Designing a minibinder against Paenibacillus signal peptidase I

The binder covers a patch of Paenibacillus signal peptidase I made of β-strands, rich in aliphatic and aromatic side chains, and the more polar loops around them. It is a largely helical protein of 89 residues, with a short strand near its C-terminus.

Target sequence: MRRFILFFLIVVMLSACNEKTNYQEFIVMGPSMEPTFKDGQIIKVDETYYDTNEIKRNDLIYFYNKQNNLKYVKRILGLPNEEINIMKDSILIEGVEILLPVKIIDNPYVGKYKTGLNEYFVIGDNYSDSLDSRMGGPIEKEQIIGKVIE

Starting binder sequence: SKELEERLKFLKKELDLYYIPKPPFLKNYEEKVEEMLKNPEKYSNSDALEIEIILENFPRIYKEDPEWLKKKIKELKEMEKNGKLIRAR

Predicted structure:
């Protein structure tokens, strides 16, 4: 009797301690987030993170493309109501050079951009091989589904 | 389906804009996408994914064993079927 109760309590405690991870695993297809994520890498996405947290600069996000309804991963560069100046070797936001998580080595896509209310500018960490807001413009907050947590 | 057609339209747009000058082997896939757009009932999202995988890996497909590509296509089709595929394009 004591051993069954102890075993049951251990199982219940493990189940309670095993509450989780609000994440799903995805396999990455494509090079646009190199070196942060490689083609074929498994990443973890928390689809509930933004229920209680703000979207922050440099977040790695999971979002859907409105044209094809497919799922994509990119990095947040621009927050709402910002002027973004992308140059060959640097990025300025509101006229101030920002520290990038991934160094610019080869960036063929320079320009000046602006985000509106509820808009975010997304960029791939592989600046020379990424289809992102430099070509397609900002995405809307509603397209952002979750945060990559590893 | 409507979802397949939108996917193929986006893939066509990507082929037209992103690959300039277009490598000669991509012309065959451009023609395939055009044919798929004309006859979407003959194809599936899995067929579109095959072309997407080839586009992501074309520099490597000449360096690797052909069985590597078959294995990669099989794995990624299963991941898409299970909703586990995310794009970094």
């Amino acid at each position: 009797m004591r051993r069954f109760i102890l075993f049951f309590l251990i199982v219940v405690m493990l189940s309670a301690c095993n509450e989780k991870t609000n994440y799903q695993e995805f396999i990455v297809m494509g090079p646009s987030m190199e070196p942060t994520f490689k083609d074929g890498q498994i990443i973890k996405v928390d689809e509930t993170y933004y229920d209680t947290n703000e979207i922050k600069r440099n977040d790695l996000i999971y979002f859907y493309n409105k044209q094809n309804n497919l799922k994509y991963v990119k990095r947040i560069l621009g927050l709402p109501n910002e002027e973004i100046n992308i140059m060959k070797d640097s990025i300025l936001i509101e006229g101030v050079e920002i520290l990038l998580p991934v160094k610019i080595i080869d960036n063929p896509y320079v320009g000046k951009y602006k985000t509106g209310l509820n808009e975010y500018f997304v960029i791939g960490d592989n600046y020379s091989d990424s289809l992102d807001s430099r070509m397609g413009g900002p995405i809307e907050k509603e397209q952002i589904i979750g945060k990559v947590i590893e | 389906s409507k979802e397949l057609e939108e996917r193929l339209k986006f893939l066509k747009k990507e082929l037209d804009l992103y690959y300039i000058p277009k490598p000669p082997f991509l012309k065959n896939y451009e023609e395939k996408v055009e044919e798929m757009l004309k006859n979407p009932e003959k194809y599936s999202n899995s067929d579109a994914l095959e072309i997407e995988i080839i586009l992501e890996n074309f520099p490597r497909i000449y360096k690797e064993d052909p069985e590597w590509l078959k294995k990669k296509i099989k794995e990624l089709k299963e991941m898409e079927k299970n909703g586990k595929l995310i794009r970094a394009r």

All structures here are computed, and every effect on binding is a judgment drawn from a modelled interface, with nothing measured. Each design makes substitutions in the baseline, the best binder so far, and is compared with it. The substitutions carry forward only if the design comes out ahead.

1. What happens with leucine in place of the binder's last residue, Arg89? Predicted affinity decreases sharply. In the baseline, Arg89 lies against target Tyr72, while its backbone hydrogen-bonds to target Ser32, Lys74 and Leu131. With leucine, the binder cannot be placed reliably. Leucine offers the same backbone groups, so the loss probably involves the length or charge of the arginine side chain.

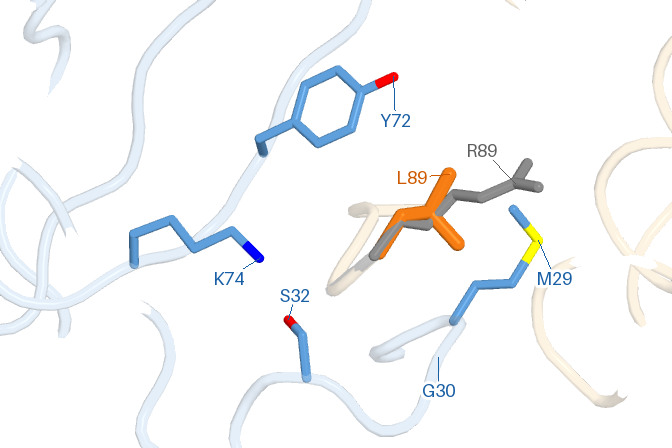
Leucine (orange) in place of Arg89 (gray), with target residues including Ser32, Tyr72 and Lys74 in blue. Only one of the repeated predictions is pictured each time, with dashes for its possible hydrogen bonds; some don't hold up in repeat predictions, and the text doesn't count them.

2. How does isoleucine in place of Phe10 fare? It comes out behind in the prediction. Phe10, on the binder's first helix, rests against target loop residues Gln67 and Asn68, and the isoleucine design has no dependable binding arrangement. A flat ring may cover these amide-bearing residues better than a shorter, branched side chain can.

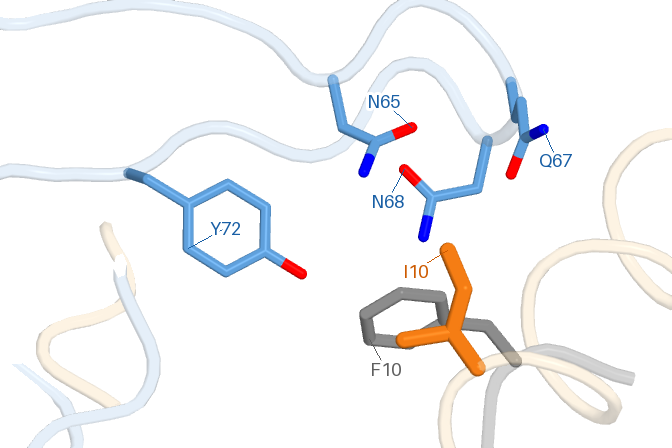
Isoleucine in place of Phe10, with target Asn65, Gln67, Asn68 and Tyr72.

3. What follows from valine in place of Ile86 together with arginine in place of Ala88? The pair is predicted to impair binding severely. Ile86, on the binder's strand, sits among target Phe26, Val28, Ile43, Tyr62, Lys71, Tyr72 and Val73. Just beyond the strand, Ala88 tucks against target Gly30 and Met33. The new complex is too uncertain to read. A long, charged arginine plausibly cannot fit where a methyl group sits, though this design does not separate the substitutions.

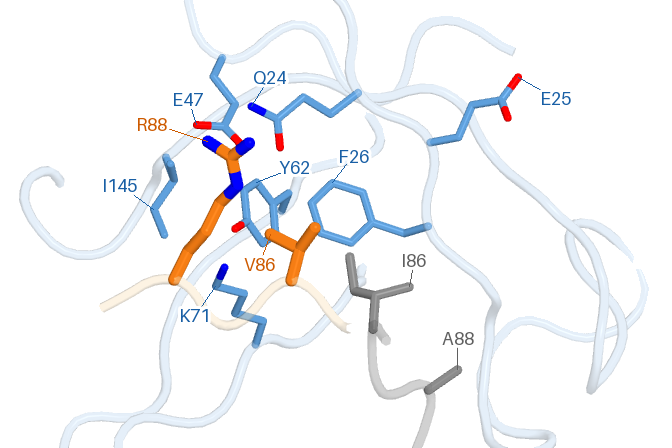
Valine in place of Ile86 and arginine in place of Ala88, laid onto the baseline's pose, with target residues including Phe26, Tyr62 and Lys71.

4. What about glutamate in place of Leu85 and lysine in place of Arg87? This design falls far behind in the prediction. On the baseline's strand, Leu85 touches target Met29, while Arg87 lies along target Leu70 and Tyr72 and pairs its backbone with target Lys71 and Val73. No trustworthy placement emerges after the change. Glutamate puts charge beside a nonpolar methionine, and lysine lacks arginine's flat guanidinium group, so either could be costly.

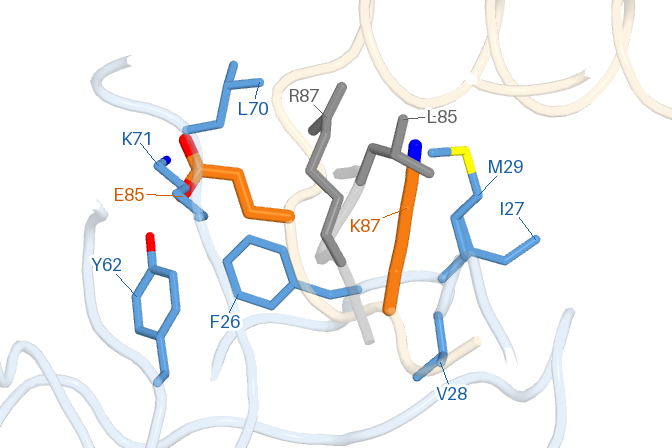
Glutamate in place of Leu85 and lysine in place of Arg87, laid onto the baseline's pose, with target residues including Met29, Leu70 and Lys71.

5. What is the effect of glutamine in place of Gly83? Predicted affinity is essentially unchanged. Both residues, in the loop leading into the binder's strand, only graze target Phe26 and Lys71. The position apparently has room for a side chain but offers glutamine little to hold.

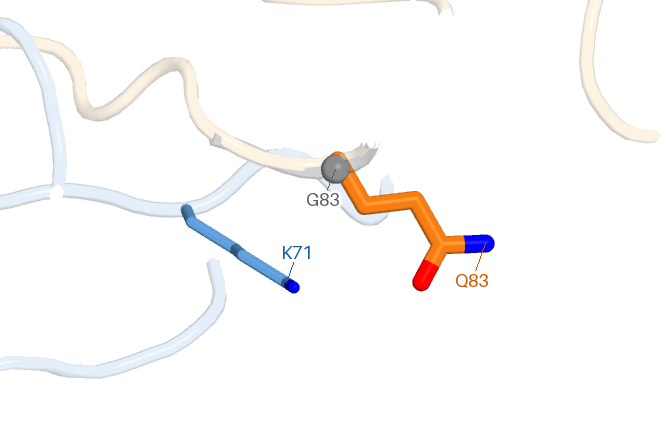
Glutamine in place of Gly83, with target Lys71.

6. How does the binder respond to threonine in place of Ile86? Its predicted affinity decreases steeply. Isoleucine fills the largely hydrophobic pocket around target Phe26, Val28, Ile43 and Val73, with its backbone bonded to target Ile27 and Met29. Threonine leaves the binder's position in doubt. It keeps the β-branching that suits a strand, but it is smaller and carries a hydroxyl, which is probably costly to bury here.

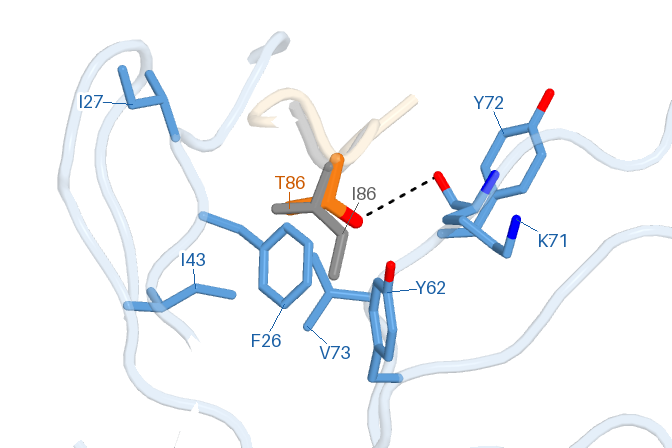
Threonine in place of Ile86, with target residues including Phe26, Ile43, Tyr62 and Val73.

7. Where does a design with threonine in place of Ile53 and tyrosine in place of Leu85 land? It comes out far behind in the prediction. Both original residues are near target Met29: Leu85 leans on it, and Ile53 just reaches it from the binder's third helix. The new design has no well-defined fit. Threonine might weaken the helix or tyrosine might crowd the strand, and their effects cannot be told apart.

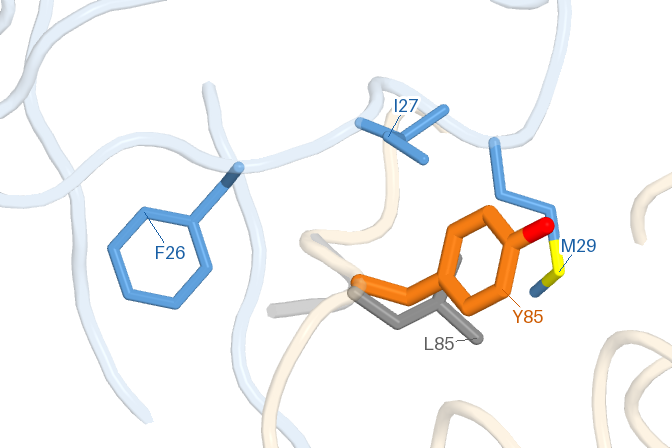
Tyrosine in place of Leu85, with target Phe26, Ile27 and Met29.

8. What comes of aspartate in place of Glu56 with valine in place of Ile86? Predicted affinity increases greatly, and this design becomes the baseline. On the third helix, Glu56 only skims target Met29, Gly30 and Pro31, whereas the shorter Asp56 settles against Gly30. Val86 keeps isoleucine's backbone bonds and pocket contacts, except for target Lys71. Elsewhere, binder Phe10 gains target Asn65, and binder Tyr18 meets target Asp129 and hydrogen-bonds to its backbone. Neither substitution can take the credit alone. Still, the pocket evidently accepts valine, which points to arginine as the trouble in design 3 and, since threonine has nearly valine's shape, to polarity in design 6.

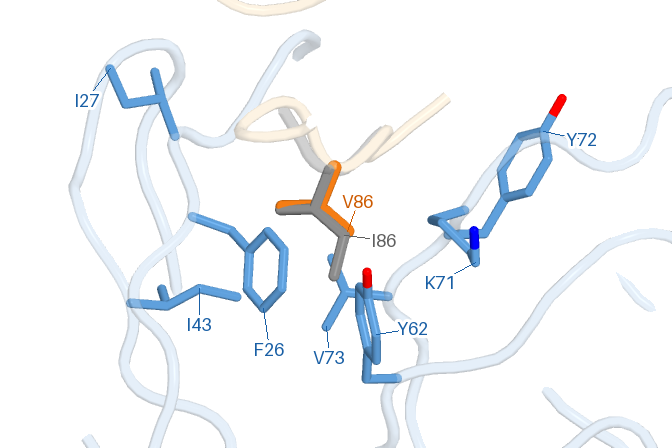
Valine in place of Ile86, with target residues including Phe26, Ile43, Tyr62 and Val73.

9. What does tyrosine in place of Pro23 do? It is predicted to improve binding greatly, and it joins Asp56 and Val86 in the baseline. Neither residue at this binder loop position makes a lasting contact with the target. Binder Tyr18, however, gives up its interactions with target Asp129 and gains contact with target Met135. Replacing a rigid proline may let the nearby helix adjust, but the contacts do not clearly explain so large a gain.

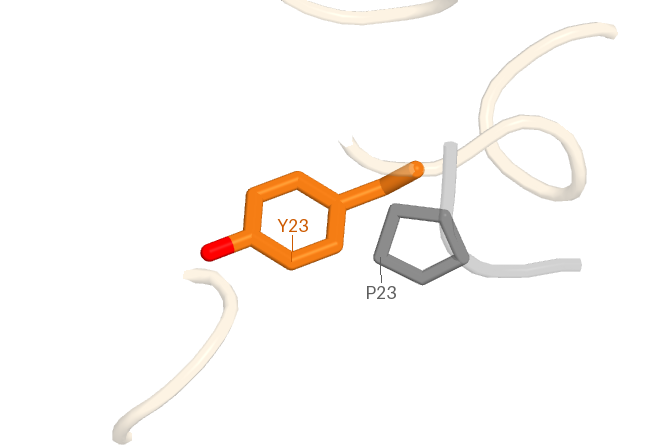
Tyrosine in place of Pro23, with no target residue close enough to be drawn.

10. How does serine in place of Lys9 compare? The two come out about level in the prediction, so lysine stays. Lys9, on the first helix, brushes target Gln67, and serine has no consistent target partner. A hydrogen bond appears between binder Glu6 and target Asn69 without evident benefit. Position 9 seems peripheral to the interface.

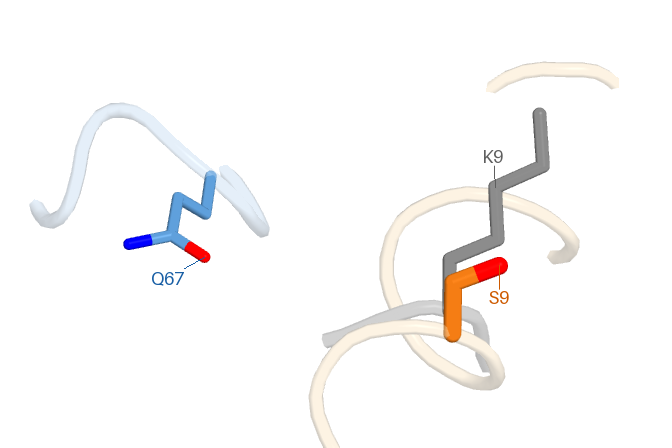
Serine in place of Lys9, with target Gln67.

11. What results from leucine in place of Phe10 and valine in place of Leu85? A large decrease in predicted affinity follows. Phe10 spans target Asn65, Gln67 and Asn68, but leucine reaches only Gln67. Val85 rests on target Met29, which Leu85 touches only lightly in this baseline. Among other shifts, binder Arg7 moves from target Leu70 to Asn68, binder Asp56 moves from target Gly30 to Met29, and binder Arg60 gains a salt bridge to target Asp39. The reduced coverage at position 10 agrees with design 2 in suggesting that the ring matters, although Val85 may share the blame.

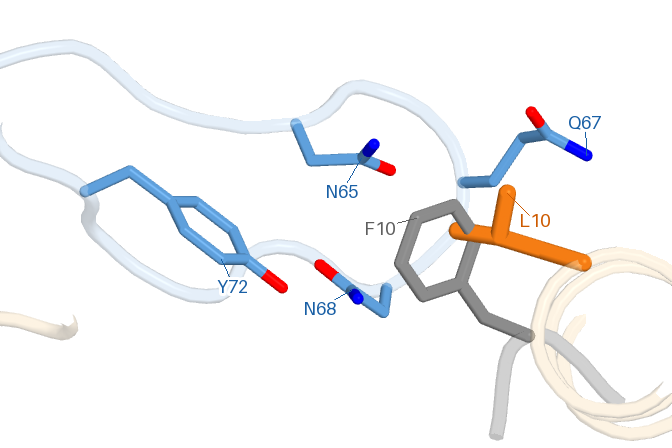
Leucine in place of Phe10, with target Asn65, Gln67, Asn68 and Tyr72.

12. What happens with glutamine in place of Glu52 and lysine in place of Arg87? Together they are predicted to impair binding greatly. Position 52, on the third helix, makes only glancing contacts before and after. Lys87 keeps the backbone bonds and the contacts with target Leu70 and Tyr72, but no longer lies against target Lys71. Binder Arg7, Tyr18 and Leu49 lose target Leu70, Met135 and Met29, respectively, and gains such as a salt bridge from binder Arg60 to target Asp39 do not compensate. As in design 4, positive charge alone may not be enough at position 87, but neither design tests lysine by itself.

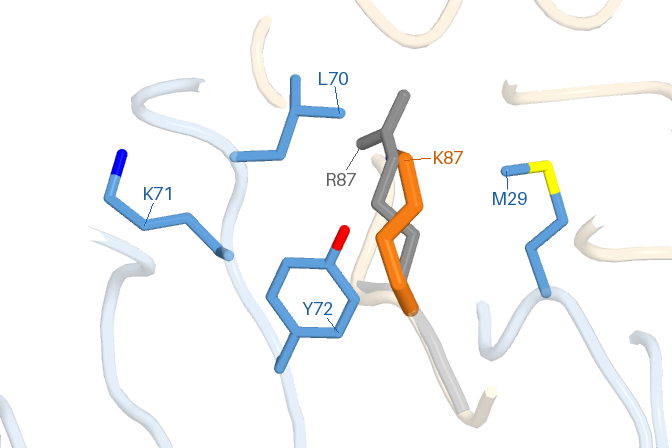
Lysine in place of Arg87, with target Met29, Leu70, Lys71 and Tyr72.

13. How do glutamine in place of Arg87 and leucine in place of Ala88 fare? The prediction puts them far behind. In the baseline, Arg87 runs along target Leu70, Lys71 and Tyr72, and Ala88 touches target Met33 while its backbone bonds to target Met29 and Ser32. The altered binder finds no convincing position. Glutamine may cover less surface and leucine may be too bulky, though the share of each is unknown.

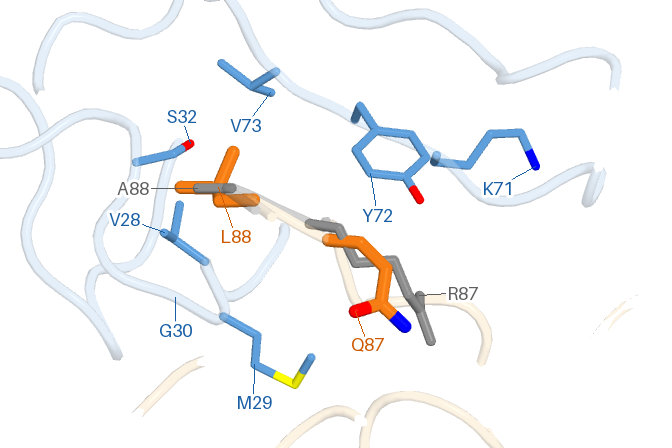
Glutamine in place of Arg87 and leucine in place of Ala88, with target residues including Met29, Ser32, Lys71 and Tyr72.

14. What is the effect of arginine in place of Lys72 plus aspartate in place of Arg89? Predicted affinity decreases sharply. On the binder's fourth helix, Arg72 preserves the salt bridge to target Asp39. Asp89 likewise retains the backbone bonds and the contact with target Tyr72. Nearby contacts shift, with binder Asp56 losing target Gly30 and binder Ala88 trading target Met33 for Gly30, but these hardly explain the size of the drop. Losing the long, positive side chain at position 89 is a possible cause that also fits design 1, though a cost from Arg72 cannot be excluded.

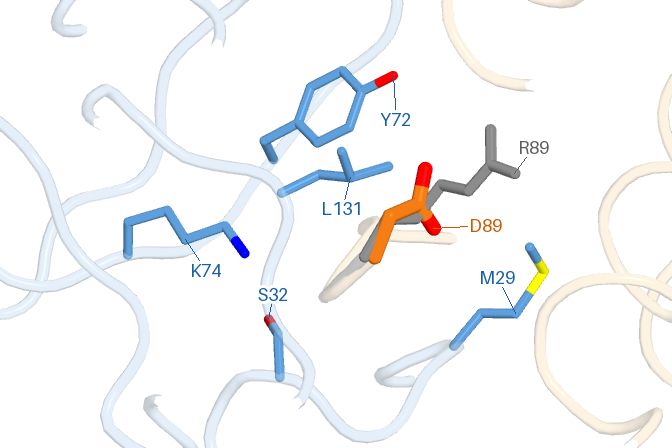
Aspartate in place of Arg89, with target residues including Ser32, Tyr72, Lys74 and Leu131.

15. What about lysine in place of Leu85 and arginine in place of Val86? They are predicted to impair binding severely. Leu85 has only faint target contacts in the baseline, whereas Val86 occupies the hydrophobic pocket. The new contacts cannot be established with confidence. Burying a large, charged arginine where even threonine is disfavored is a likely problem, although lysine may contribute.

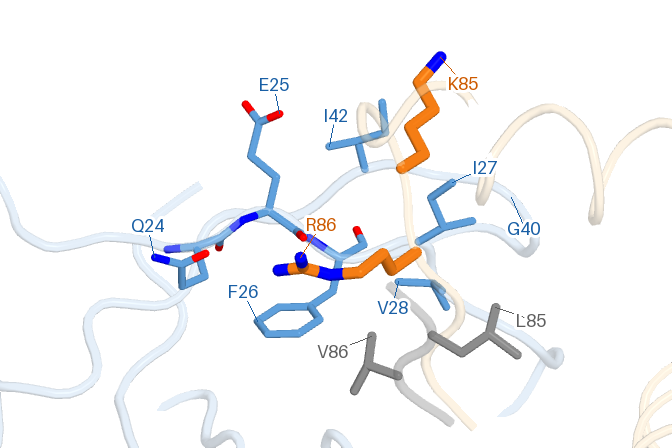
Lysine in place of Leu85 and arginine in place of Val86, laid onto the baseline's pose, with target residues including Phe26, Ile27 and Val28.

16. What does valine in place of Ala88 do? It comes out far behind in the prediction. Valine keeps alanine's backbone bonds to target Met29 and Ser32 and its contact with target Met33, and it also touches target Val28, Gly30 and Val73. The added contacts may reflect crowding in a very small pocket, consistent with arginine and leucine in designs 3 and 13. Signal peptidase I is well known to prefer small residues, especially alanine, just before the bond it cleaves.

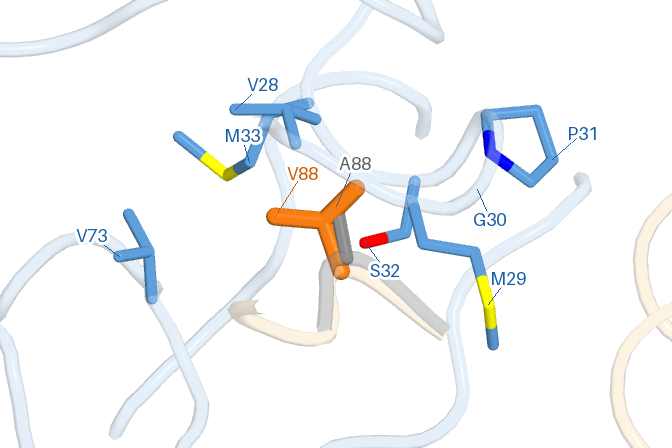
Valine in place of Ala88, with target residues including Val28, Gly30, Met33 and Val73.

The best binder overall is design 9, which comes out far ahead of the start in the prediction. It carries tyrosine in place of Pro23, aspartate in place of Glu56 and valine in place of Ile86, and its interface is modelled with confidence.

Final binder sequence: SKELEERLKFLKKELDLYYIPKYPFLKNYEEKVEEMLKNPEKYSNSDALEIEIILDNFPRIYKEDPEWLKKKIKELKEMEKNGKLVRAR

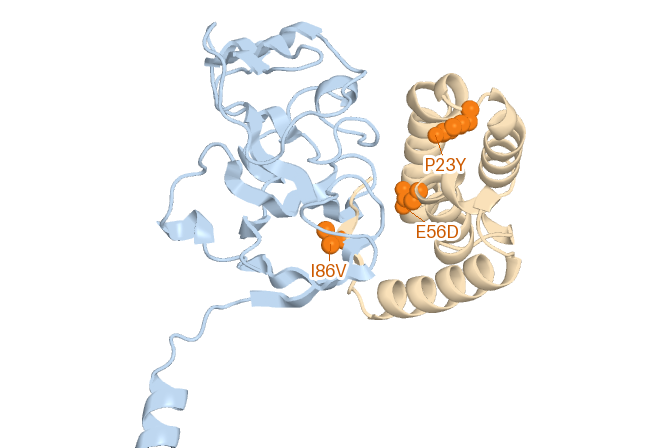
The whole final complex, with the target pale blue, the binder pale orange and the changed side chains Tyr23, Asp56 and Val86 as orange spheres.

The predictions favor a binder whose C-terminal segment pairs its backbone with target Ile27 and Met29 on one side and target Lys71 and Val73 on the other. Within that segment, they favor a compact hydrophobic side chain at position 86, one as small as alanine at 88, and arginine at 89. Arginine also appears preferred at 87, though that evidence comes only from paired substitutions.

Around this core, the favored binder has an aromatic ring at position 10 against target Asn65, Gln67 and Asn68, and its Tyr18 lies against target Tyr109, Leu131 and Met135. Binder Asp56 is favored in combination with Val86, and Tyr23 seems to help indirectly, while positions 9 and 83 tolerate the polar residues tried. The changes to avoid, according to the predictions, are polarity or charge at 86, extra bulk at 88, an aliphatic replacement for the ring at 10, and loss of the terminal arginine.